Researcher: The target is the FAD assembly factor SdhE from a Betaproteobacteria bacterium: MVTHTELNRMRWRCRRGMLENDLILTRFLDLRGEGITDQEVVALDRLLGLSDNELWDLLAGRQEPVDVAVKPLLDALRAI

The starting antibody Fv, with its heavy (HC) and light (LC) chains each numbered sequentially, is: VH: QVQLKQSGPGLVQPSQSLSITCTVSGFPLSSYVMHWVRQSPGKGLEWLGVIIGKSVTIYNTPFTSRLSINKDNSKSQVFFKMNSLQSNDTAIYYCARQDSEPGSGFAYWGQGTLVTVSA VL: DILLTQSPVILSVSPGERVSFSCRASQSVSNYLHWYQQRTNGSPRLLIKYATQLASGIPSRFSGSGSGTDFTLSINSVESEDIADYYCQQYNQYPLTFGAGTKLELK

Structure prediction before any mutation:
């Protein structure tokens, strides 16, 4: 279970300056709230390590992830 | 052969609603960002809103109470609805597809729909 | 909202001349500044993306420069088909905004 402080830190990290990515990530965190799982946090951390263009290609469905462990989170992000 | 084709009425009575459908072809709608823009002699080009993915939207502030943008990715259609039109809403309305990169320009535009709101 | 101020309002040139269009932003937009051409009765056409990059299919006589708040679109040798209105547009923050345009016409 993610603490309130951890959730706020993730929200801040999701504001990367690319408006499209920021909208999707922020919307996801709003929908999950405190219900975000530890596995989703780990996967999100890995997605946030990508460049903005790499992340956008994944979110838009033009590319598939090399790291299959992020696939469940990516599927959830693509559905919103 | 990317195409954006717009439908919808040309003449609207005051206080009525405007609906425009943008039907796209040549690309998967789910993978691209779609915008709506209008153009009038008084305000020039005015960005109205955006839809990303399935249902994520942002609207320009003056329109938040009366604008709705929706899409059906399986039918390759984007829907624009604006309520409570007045004479200053007379404009050419466009749908536009953003280029593939984030924060990029609008590489493809519909032909425009002239909307005239009678006095 | 970010205001984009384009100048001049009208440019009158002869074919073959070099012409430049100015766009100034009320605050920095980094390189998130795009340029469009619109011919009479046409939809806008993307010319330049990210301040300096030629869009697909655009002739090399078009170029863009600048970053931050001051941006320039240039045509190094104007052709008759370039007669149109030219707009800048920022994508640094919502709402996205356009300049009021510069009209290019022949003398």
């Amino acid at each position: 279970m993610v603490t309130h402080t951890e959730l706020n830190r993730m929200r801040w990290r999701c504001r990367r300056g690319m408006l499209e990515n920021d909208l999707i990530l922020t919307r996801f965190l709003d929908l999950r709230g405190e219900g975000i799982t530890d596995q989703e946090v780990v996967a999100l951390d890995r997605l946030l390590g990508l460049s903005d263009n790499e992340l956008w290609d994944l979110l838009a469905g033009r590319q598939e992830p090399v790291d299959v462990a992020v696939k469940p989170l990516l599927d959830a992000l693509r559905a919103i | 052969q990317v195409q954006l084709k717009q439908s919808g009425p040309g003449l609207v009575q005051p206080s009525q609603s405007l609906s425009i459908t943008c039907t796209v072809s040549g690309f998967p709608l789910s993978s691209y960002v779609m915008h709506w823009v209008r153009q009038s002699p008084g305000k020039g080009l005015e960005w109205l809103g955006v839809i990303i993915g399935k249902s994520v939207t942002i609207y320009n502030t003056p329109f938040t109470s009366r604008l709705s943008i929706n899409k059906d990715n399986s039918k390759s259609q984007v829907f624009f609805k604006m309520n409570s039109l007045q004479s200053n809403d007379t404009a050419i309305y466009y749908c536009a597809r953003q280029d593939s990169e984030p924060g990029s320009g609008f590489a493809y535009w519909g032909q425009g729909t002239l909307v005239t709101v009678s006095a | 909202d970010i205001l984009l101020t384009q100048s001049p309002v009208i440019l009158s040139v002869s074919p073959g001349e070099r012409v430049s269009f100015s766009c100034r932003a009320s605050q920095s937009v980094s390189n998130y500044l795009h340029w469009y051409q619109q011919r009479t009765n046409g939809s806008p056409r993307l010319l330049i993306k990210y301040a300096t990059q030629l869009a697909s299919g655009i002739p090399s006589r078009f170029s863009g420069s600048g970053s931050g708040t001051d941006f320039t679109l240039s045509i190094n040798s104007v052709e008759s088909e370039d007669i149109a209105d030219y707009y800048c547009q920022q994508y640094n923050q919502y709402p996205l905004t356009f300049g009021a345009g510069t009209k290019l016409e022949l003398k």

Modeller: All structures and binding outcomes here are computed predictions, not measurements.

Researcher: Would HC Tyr32→Gln hurt the antibody's grip on the target?

Modeller: Yes, it is predicted to weaken binding. HC Tyr32, in CDR-H1, only grazes target Arg62, yet with glutamine the complex cannot be placed reliably. So light a contact hardly explains the loss, though the ring may help support its own loop.

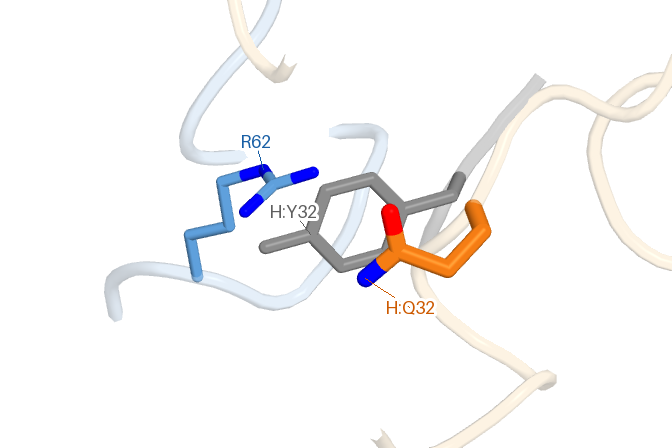
HC Tyr32→Gln near target Arg62, with the old side chain gray, the new one orange and the target blue. Here and below, any dashes link polar atoms that lie close in one sampled model; some don't hold up in repeat predictions, and the text doesn't count them.

Researcher: Does HC Val56→Ile make the antibody stick better?

Modeller: No, predicted binding stays roughly where it was. In CDR-H2, valine rests against target Leu23 and Ile80. The longer isoleucine also reaches target Ile24 and Arg27, and HC Lys54 gains a backbone hydrogen bond with target Ile80. This largely hydrophobic patch seems to accept either side chain, and the baseline stays unchanged.

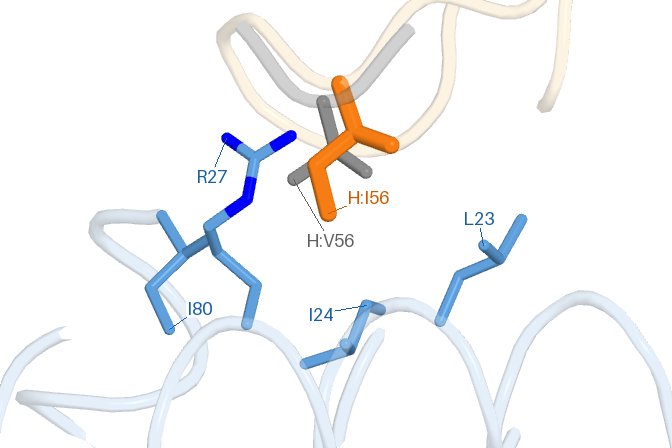
HC Val56→Ile with target Leu23, Ile24, Arg27 and Ile80.

Researcher: Is LC Tyr91→Lys better, worse or the same as the baseline?

Modeller: About the same in the prediction, so it is not adopted. This CDR-L3 tyrosine lies against target Leu19 and Glu20 and hydrogen-bonds to the glutamate. Lysine replaces all that with a salt bridge to Glu20, while HC Ser31 settles against target Ala60. The charge pair may make up for the lost ring.

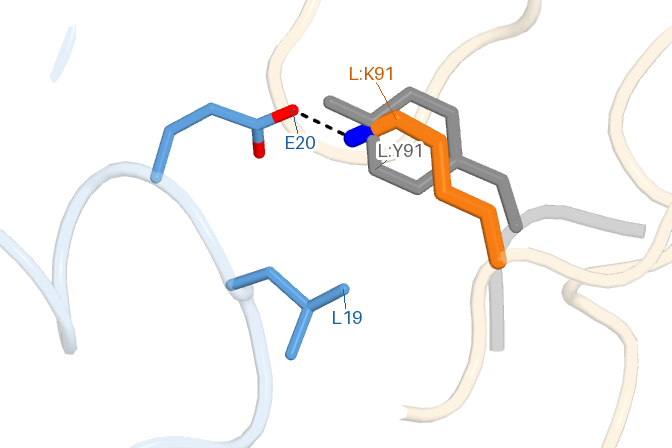
LC Tyr91→Lys with target Leu19 and Glu20.

Researcher: Would HC Ile52→Gly/LC Tyr91→Thr/LC Tyr94→Phe loosen the grip?

Modeller: Yes, binding is expected to weaken, and no dependable binding mode emerges. Glycine removes the CDR-H2 side chain that touches target Glu20, Ile24 and Trp56. Threonine is probably too short to reach Glu20 as LC Tyr91 does, and phenylalanine strips the hydroxyl from the CDR-L3 ring beside target Leu19. The individual effects cannot be separated.

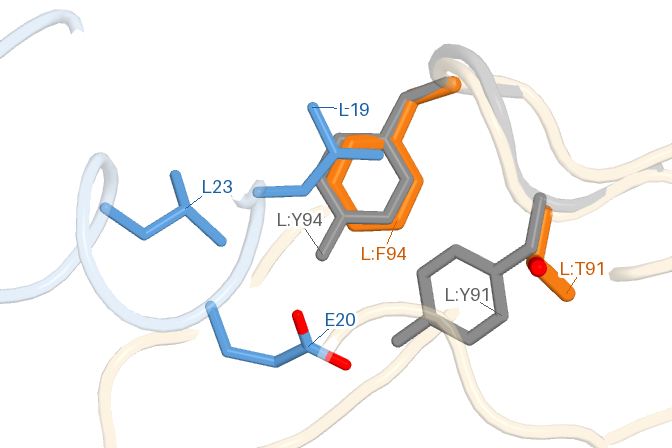
LC Tyr91→Thr/LC Tyr94→Phe laid onto the baseline pose, with target Leu19, Glu20 and Leu23.

Researcher: Does HC Val56→Ile/HC Gly103→Tyr/LC Tyr94→Trp improve binding?

Modeller: No, it makes predicted binding worse. HC Ile56 broadens its contact as before. In CDR-H3, Tyr103 keeps glycine's backbone hydrogen bond to target Glu20, leans on target Met18 and Leu19, and bonds to the Leu19 backbone. However, LC Trp94 leaves Leu19 and only brushes target Leu23.

Elsewhere, HC Lys54 gains its backbone bond with target Ile80, but HC Ser55 loses a bond to that residue, HC Ile52 loses target Trp56, and LC Tyr91 no longer rests against Glu20. Since the isoleucine is neutral alone, I suspect one or both of the enlarged side chains.

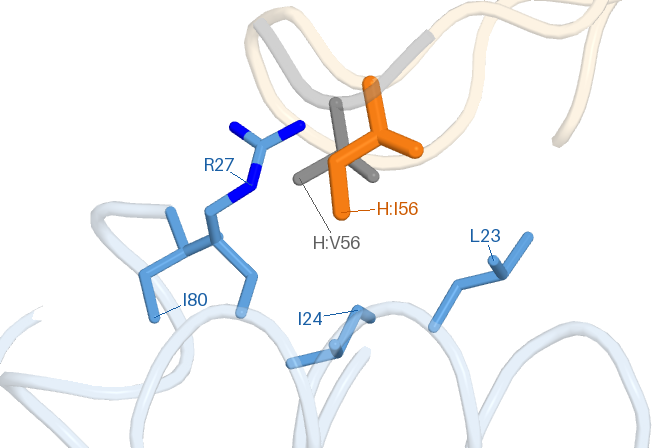
HC Val56→Ile in this combined mutant, with target Leu23, Ile24, Arg27 and Ile80.

Researcher: How does HC Pro102→Gly compare with the baseline?

Modeller: It is predicted to bind better and becomes the baseline. The CDR-H3 proline sits against target Met18 and Trp56, whereas glycine only skims those two, along with target Glu20 and Asn53. Direct packing therefore does not explain the gain. Releasing proline's backbone constraint may let the loop fit more comfortably.

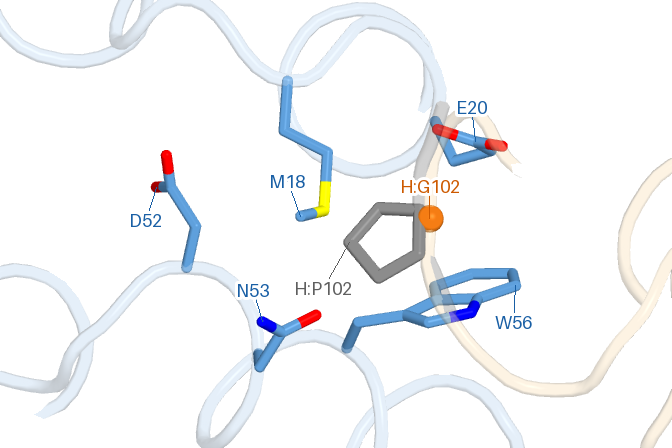
HC Pro102→Gly with target Met18, Glu20, Asp52, Asn53 and Trp56.

Researcher: Would HC Gly103→Pro hurt binding?

Modeller: Yes, predicted binding falls sharply, with no trustworthy pose. HC Gly103 hydrogen-bonds to target Glu20 through its backbone. Proline has no amide hydrogen to donate and restricts the loop's shape, so it probably disrupts that bond.

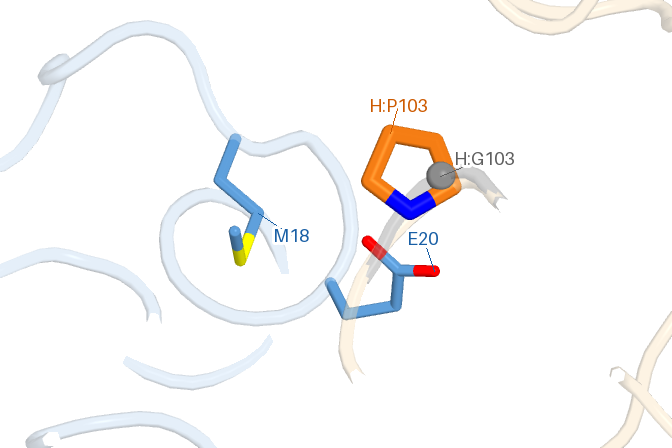
HC Gly103→Pro laid onto the baseline pose, with target Met18 and Glu20.

Researcher: Does HC Val33→Ile give a tighter hold?

Modeller: No, modelled binding gets worse. This CDR-H1 valine lies against target Trp56. Isoleucine keeps that contact and extends to target Glu20. The extra carbon may crowd a glutamate that needs polar partners, so an added contact need not be an advantage.

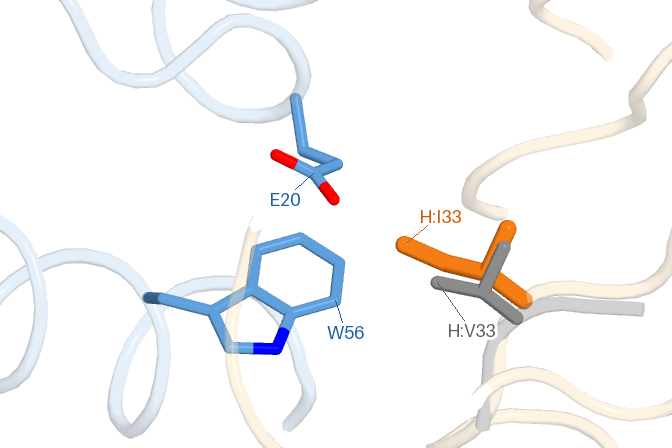
HC Val33→Ile with target Glu20 and Trp56.

Researcher: Is HC Ser31→Tyr/HC Val33→Arg/LC Tyr94→Asn better, worse or the same?

Modeller: Far worse in the prediction, which gives no reliable arrangement of the complex. In the baseline, HC Ser31 of CDR-H1 hydrogen-bonds to the backbone of target Ala60 and, through its own backbone, to target Arg62. HC Val33 meets target Trp56, and LC Tyr94 covers target Leu19. Arginine may be too long for the valine's space, and asparagine offers leucine little hydrophobic surface, but no single mutation can be blamed.

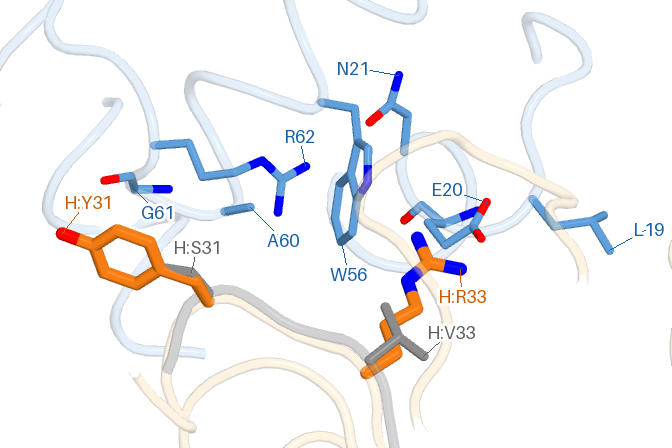
HC Ser31→Tyr/HC Val33→Arg laid onto the baseline pose, with target residues including Glu20, Trp56, Ala60 and Arg62.

Researcher: Would HC Val33→Trp weaken the grip?

Modeller: Yes, the predicted loss is large, and the pose becomes uncertain. An indole now replaces the compact valine next to target Trp56. Isoleucine also does worse here, as does the mutant containing arginine, which suggests there is little spare room.

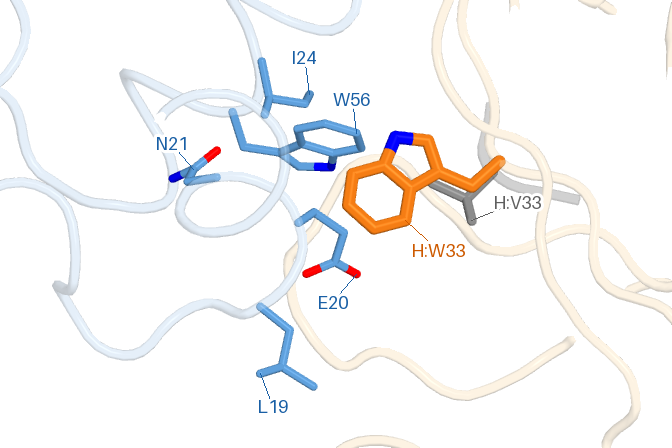
HC Val33→Trp laid onto the baseline pose, with target Leu19, Glu20, Asn21, Ile24 and Trp56.

Researcher: Does HC Lys54→Thr help the antibody stick?

Modeller: No, it makes predicted binding much worse and leaves no convincing pose. This CDR-H2 lysine lies against target Ala79, near the target's C-terminus. A short, branched threonine might lose that reach or distort the turn, and it removes a positive charge. The one contact is a thin explanation for so large a drop.

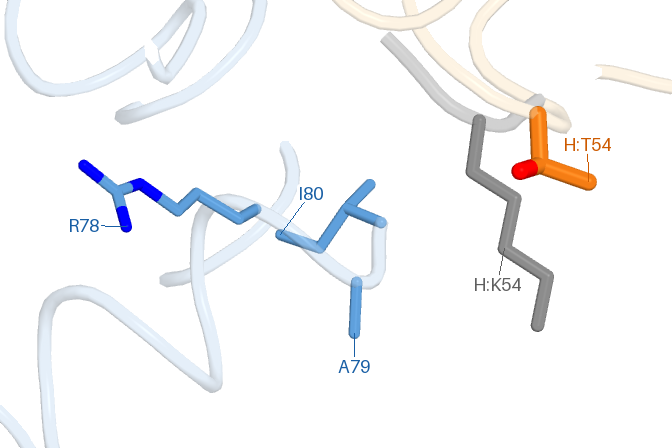
HC Lys54→Thr laid onto the baseline pose, with target Arg78, Ala79 and Ile80.

Researcher: Where does HC Ser31→His/HC Val56→Ile/HC Ser100→Pro stand against the baseline?

Modeller: It is predicted to be better, and all three mutations enter the baseline. HC His31 trades serine's bond to the target Ala60 backbone for one to the target Gly61 backbone. It also nestles against Gly61 and target Arg62 while keeping its own backbone bond to Arg62. HC Ile56 again adds target Ile24 and Arg27. In CDR-H3, Pro100 retains the backbone bonds to target Trp56 and Arg62, though not serine's packing against Arg62.

HC Gly102 gains a backbone bond to target Asn53, while HC Ile52 loses its packing against target Glu20, Ile24 and Trp56. Histidine may fit the target loop more closely and proline may steady CDR-H3, but neither is tested alone.

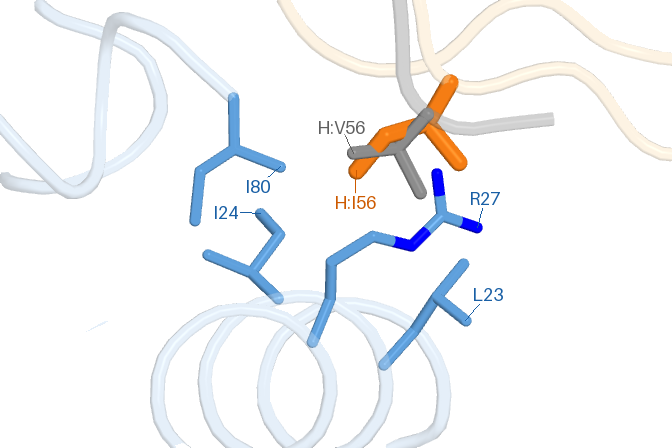
HC Val56→Ile within the triple mutant, with target Leu23, Ile24, Arg27 and Ile80.

Researcher: Would LC Tyr91→Trp hurt the hold on the target?

Modeller: Yes, binding is expected to weaken greatly, and the complex has no dependable pose. Tyrosine touches target Leu19 and hydrogen-bonds to target Glu20. Tryptophan is bulkier and holds its donor in a different place. Given that lysine is tolerated in the starting design, reaching Glu20 probably matters more than having a ring.

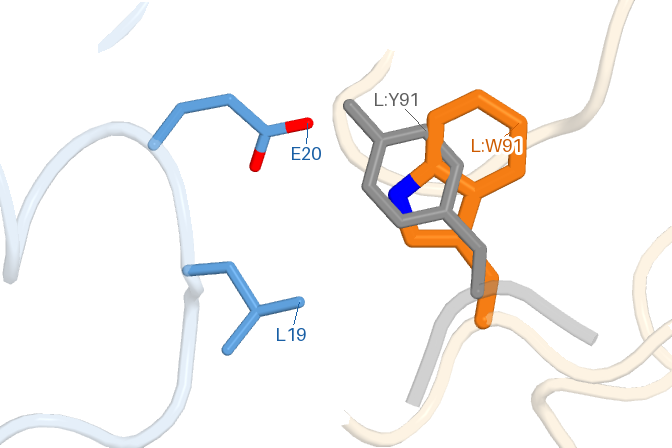
LC Tyr91→Trp with target Leu19 and Glu20.

Researcher: Does HC Lys54→His/HC Ser55→Ile/HC Gly102→Glu strengthen binding?

Modeller: No, predicted binding is far worse. HC His54 loses target Ala79 and finds no lasting partner. HC Ile55, also in CDR-H2, merely brushes target Ile80, where serine bonds through both backbone and side chain. HC Glu102 gives up the bond to target Asn53 and makes no stable contact.

HC His31 shifts its backbone bond from target Arg62 to Trp56, and HC Pro100 loses its bonds to both. New contacts from HC Val33 and Ile52 to target Glu20 apparently cannot compensate. The disruption spans all the heavy-chain CDRs and cannot be assigned to one mutation.

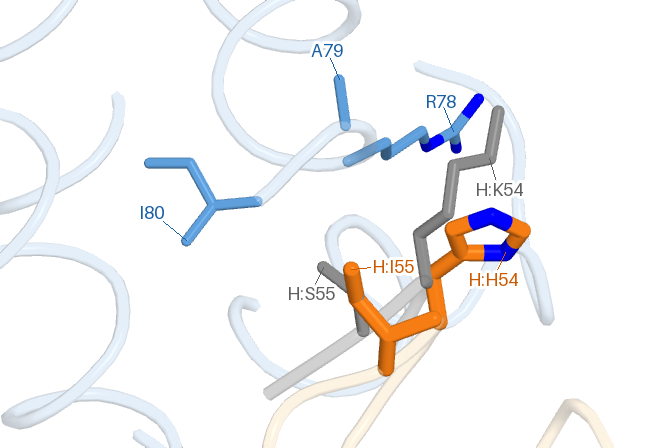
HC Lys54→His/HC Ser55→Ile with target Arg78, Ala79 and Ile80.

Researcher: Is HC Glu101→Ser better, worse or the same?

Modeller: Far worse, according to the prediction. Both residues make only glancing contact from CDR-H3 with target Asn53 and Trp56, and HC Ile52 even regains target Ile24. The contacts do not explain this result. Glutamate might shape the loop or contribute through its charge at a distance.

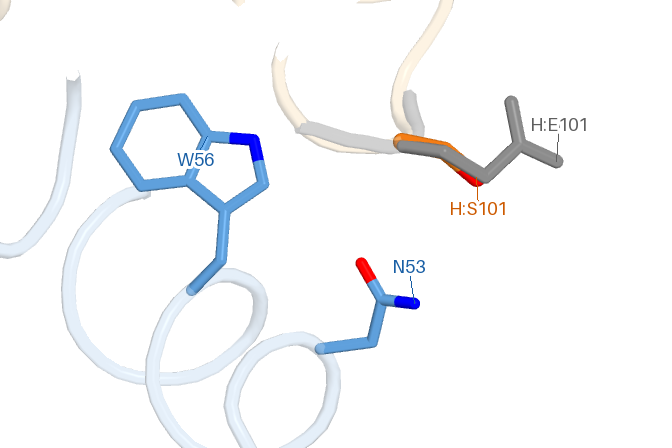
HC Glu101→Ser with target Asn53 and Trp56.

Researcher: Would HC Ser30→Arg weaken the grip?

Modeller: No, predicted binding holds about steady, and the baseline keeps serine. Either residue just skims target Ala60 from CDR-H1, although HC His31 gains a hydrogen bond to the Ala60 backbone in the mutant. The position seems peripheral enough to accommodate a long, charged side chain.

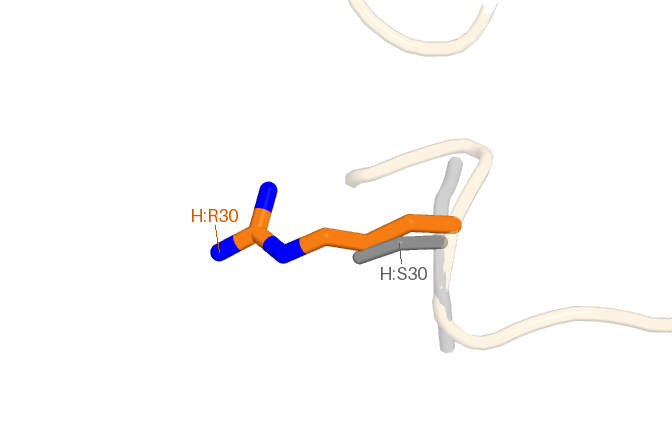
HC Ser30→Arg, with no target residue close enough to be drawn.

Researcher: Does HC Gly103→Gln make the antibody stick better?

Modeller: Yes, it improves predicted binding and is carried forward. Glutamine preserves the backbone bond to target Glu20, lies along target Leu19 and hydrogen-bonds to that leucine's backbone. HC Lys54 gains a backbone bond with target Ile80, while HC Gly102 loses its bond to target Asn53. Glutamine seems to add useful contact while keeping the amide hydrogen that proline lacks. Tyrosine makes similar contacts in a mutant that does worse, but its companion mutations prevent a direct comparison.

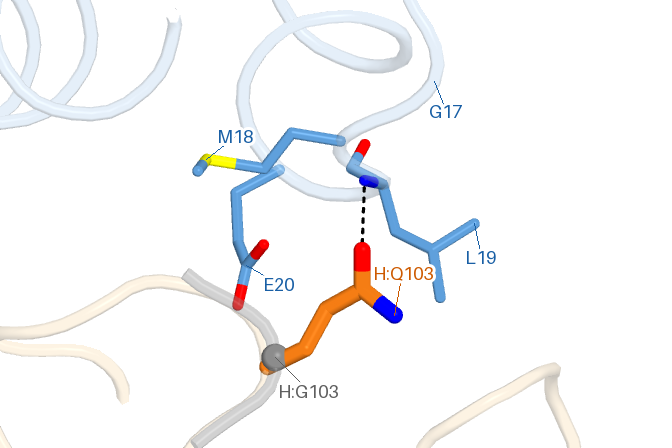
HC Gly103→Gln with target Gly17, Met18, Leu19 and Glu20.

Researcher: Which design is best overall?

Modeller: The one carrying HC Ser31→His/Val56→Ile/Ser100→Pro/Pro102→Gly/Gly103→Gln, with the light chain unchanged. It is predicted to bind far better than the start, with a confidently modelled interface. Its sequence is: VH: QVQLKQSGPGLVQPSQSLSITCTVSGFPLSHYVMHWVRQSPGKGLEWLGVIIGKSITIYNTPFTSRLSINKDNSKSQVFFKMNSLQSNDTAIYYCARQDPEGQSGFAYWGQGTLVTVSA VL: DILLTQSPVILSVSPGERVSFSCRASQSVSNYLHWYQQRTNGSPRLLIKYATQLASGIPSRFSGSGSGTDFTLSINSVESEDIADYYCQQYNQYPLTFGAGTKLELK

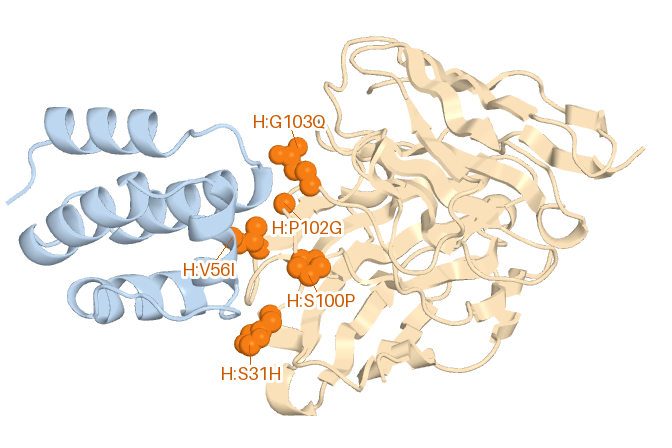
The whole final complex, with the target pale blue, the antibody pale orange and the side chains that differ from the start as orange spheres.

Researcher: What does this target want from a binder?

Modeller: The predictions favor hydrogen-bond partners around target Glu20, supplied by HC Gln98, the HC 103 backbone and LC Tyr91, where lysine also appears acceptable. Neighboring target Leu19 suits HC Gln103 and the LC Tyr91 and Tyr94 rings. Target Trp56 favors a compact valine at HC 33. Backbone bonds from HC Pro100 reach target Trp56 and Arg62, while HC His31 meets target Gly61 and Arg62.

Along target Leu23, Ile24 and Arg27, the models favor aliphatic side chains at HC 52, 56 and 58, with valine and isoleucine comparable at 56. At the target's C-terminus, they favor keeping HC Lys54 and the small, hydrogen-bonding HC Ser55. In CDR-H3, they prefer a flexible Gly102 and the original Glu101, despite its sparse contacts.

The predictions argue against extra bulk at HC 33, threonine at HC 54, proline at HC 103 and tryptophan at LC 91. They also caution against replacing HC Tyr32 or Glu101 simply because these residues make little contact with the target.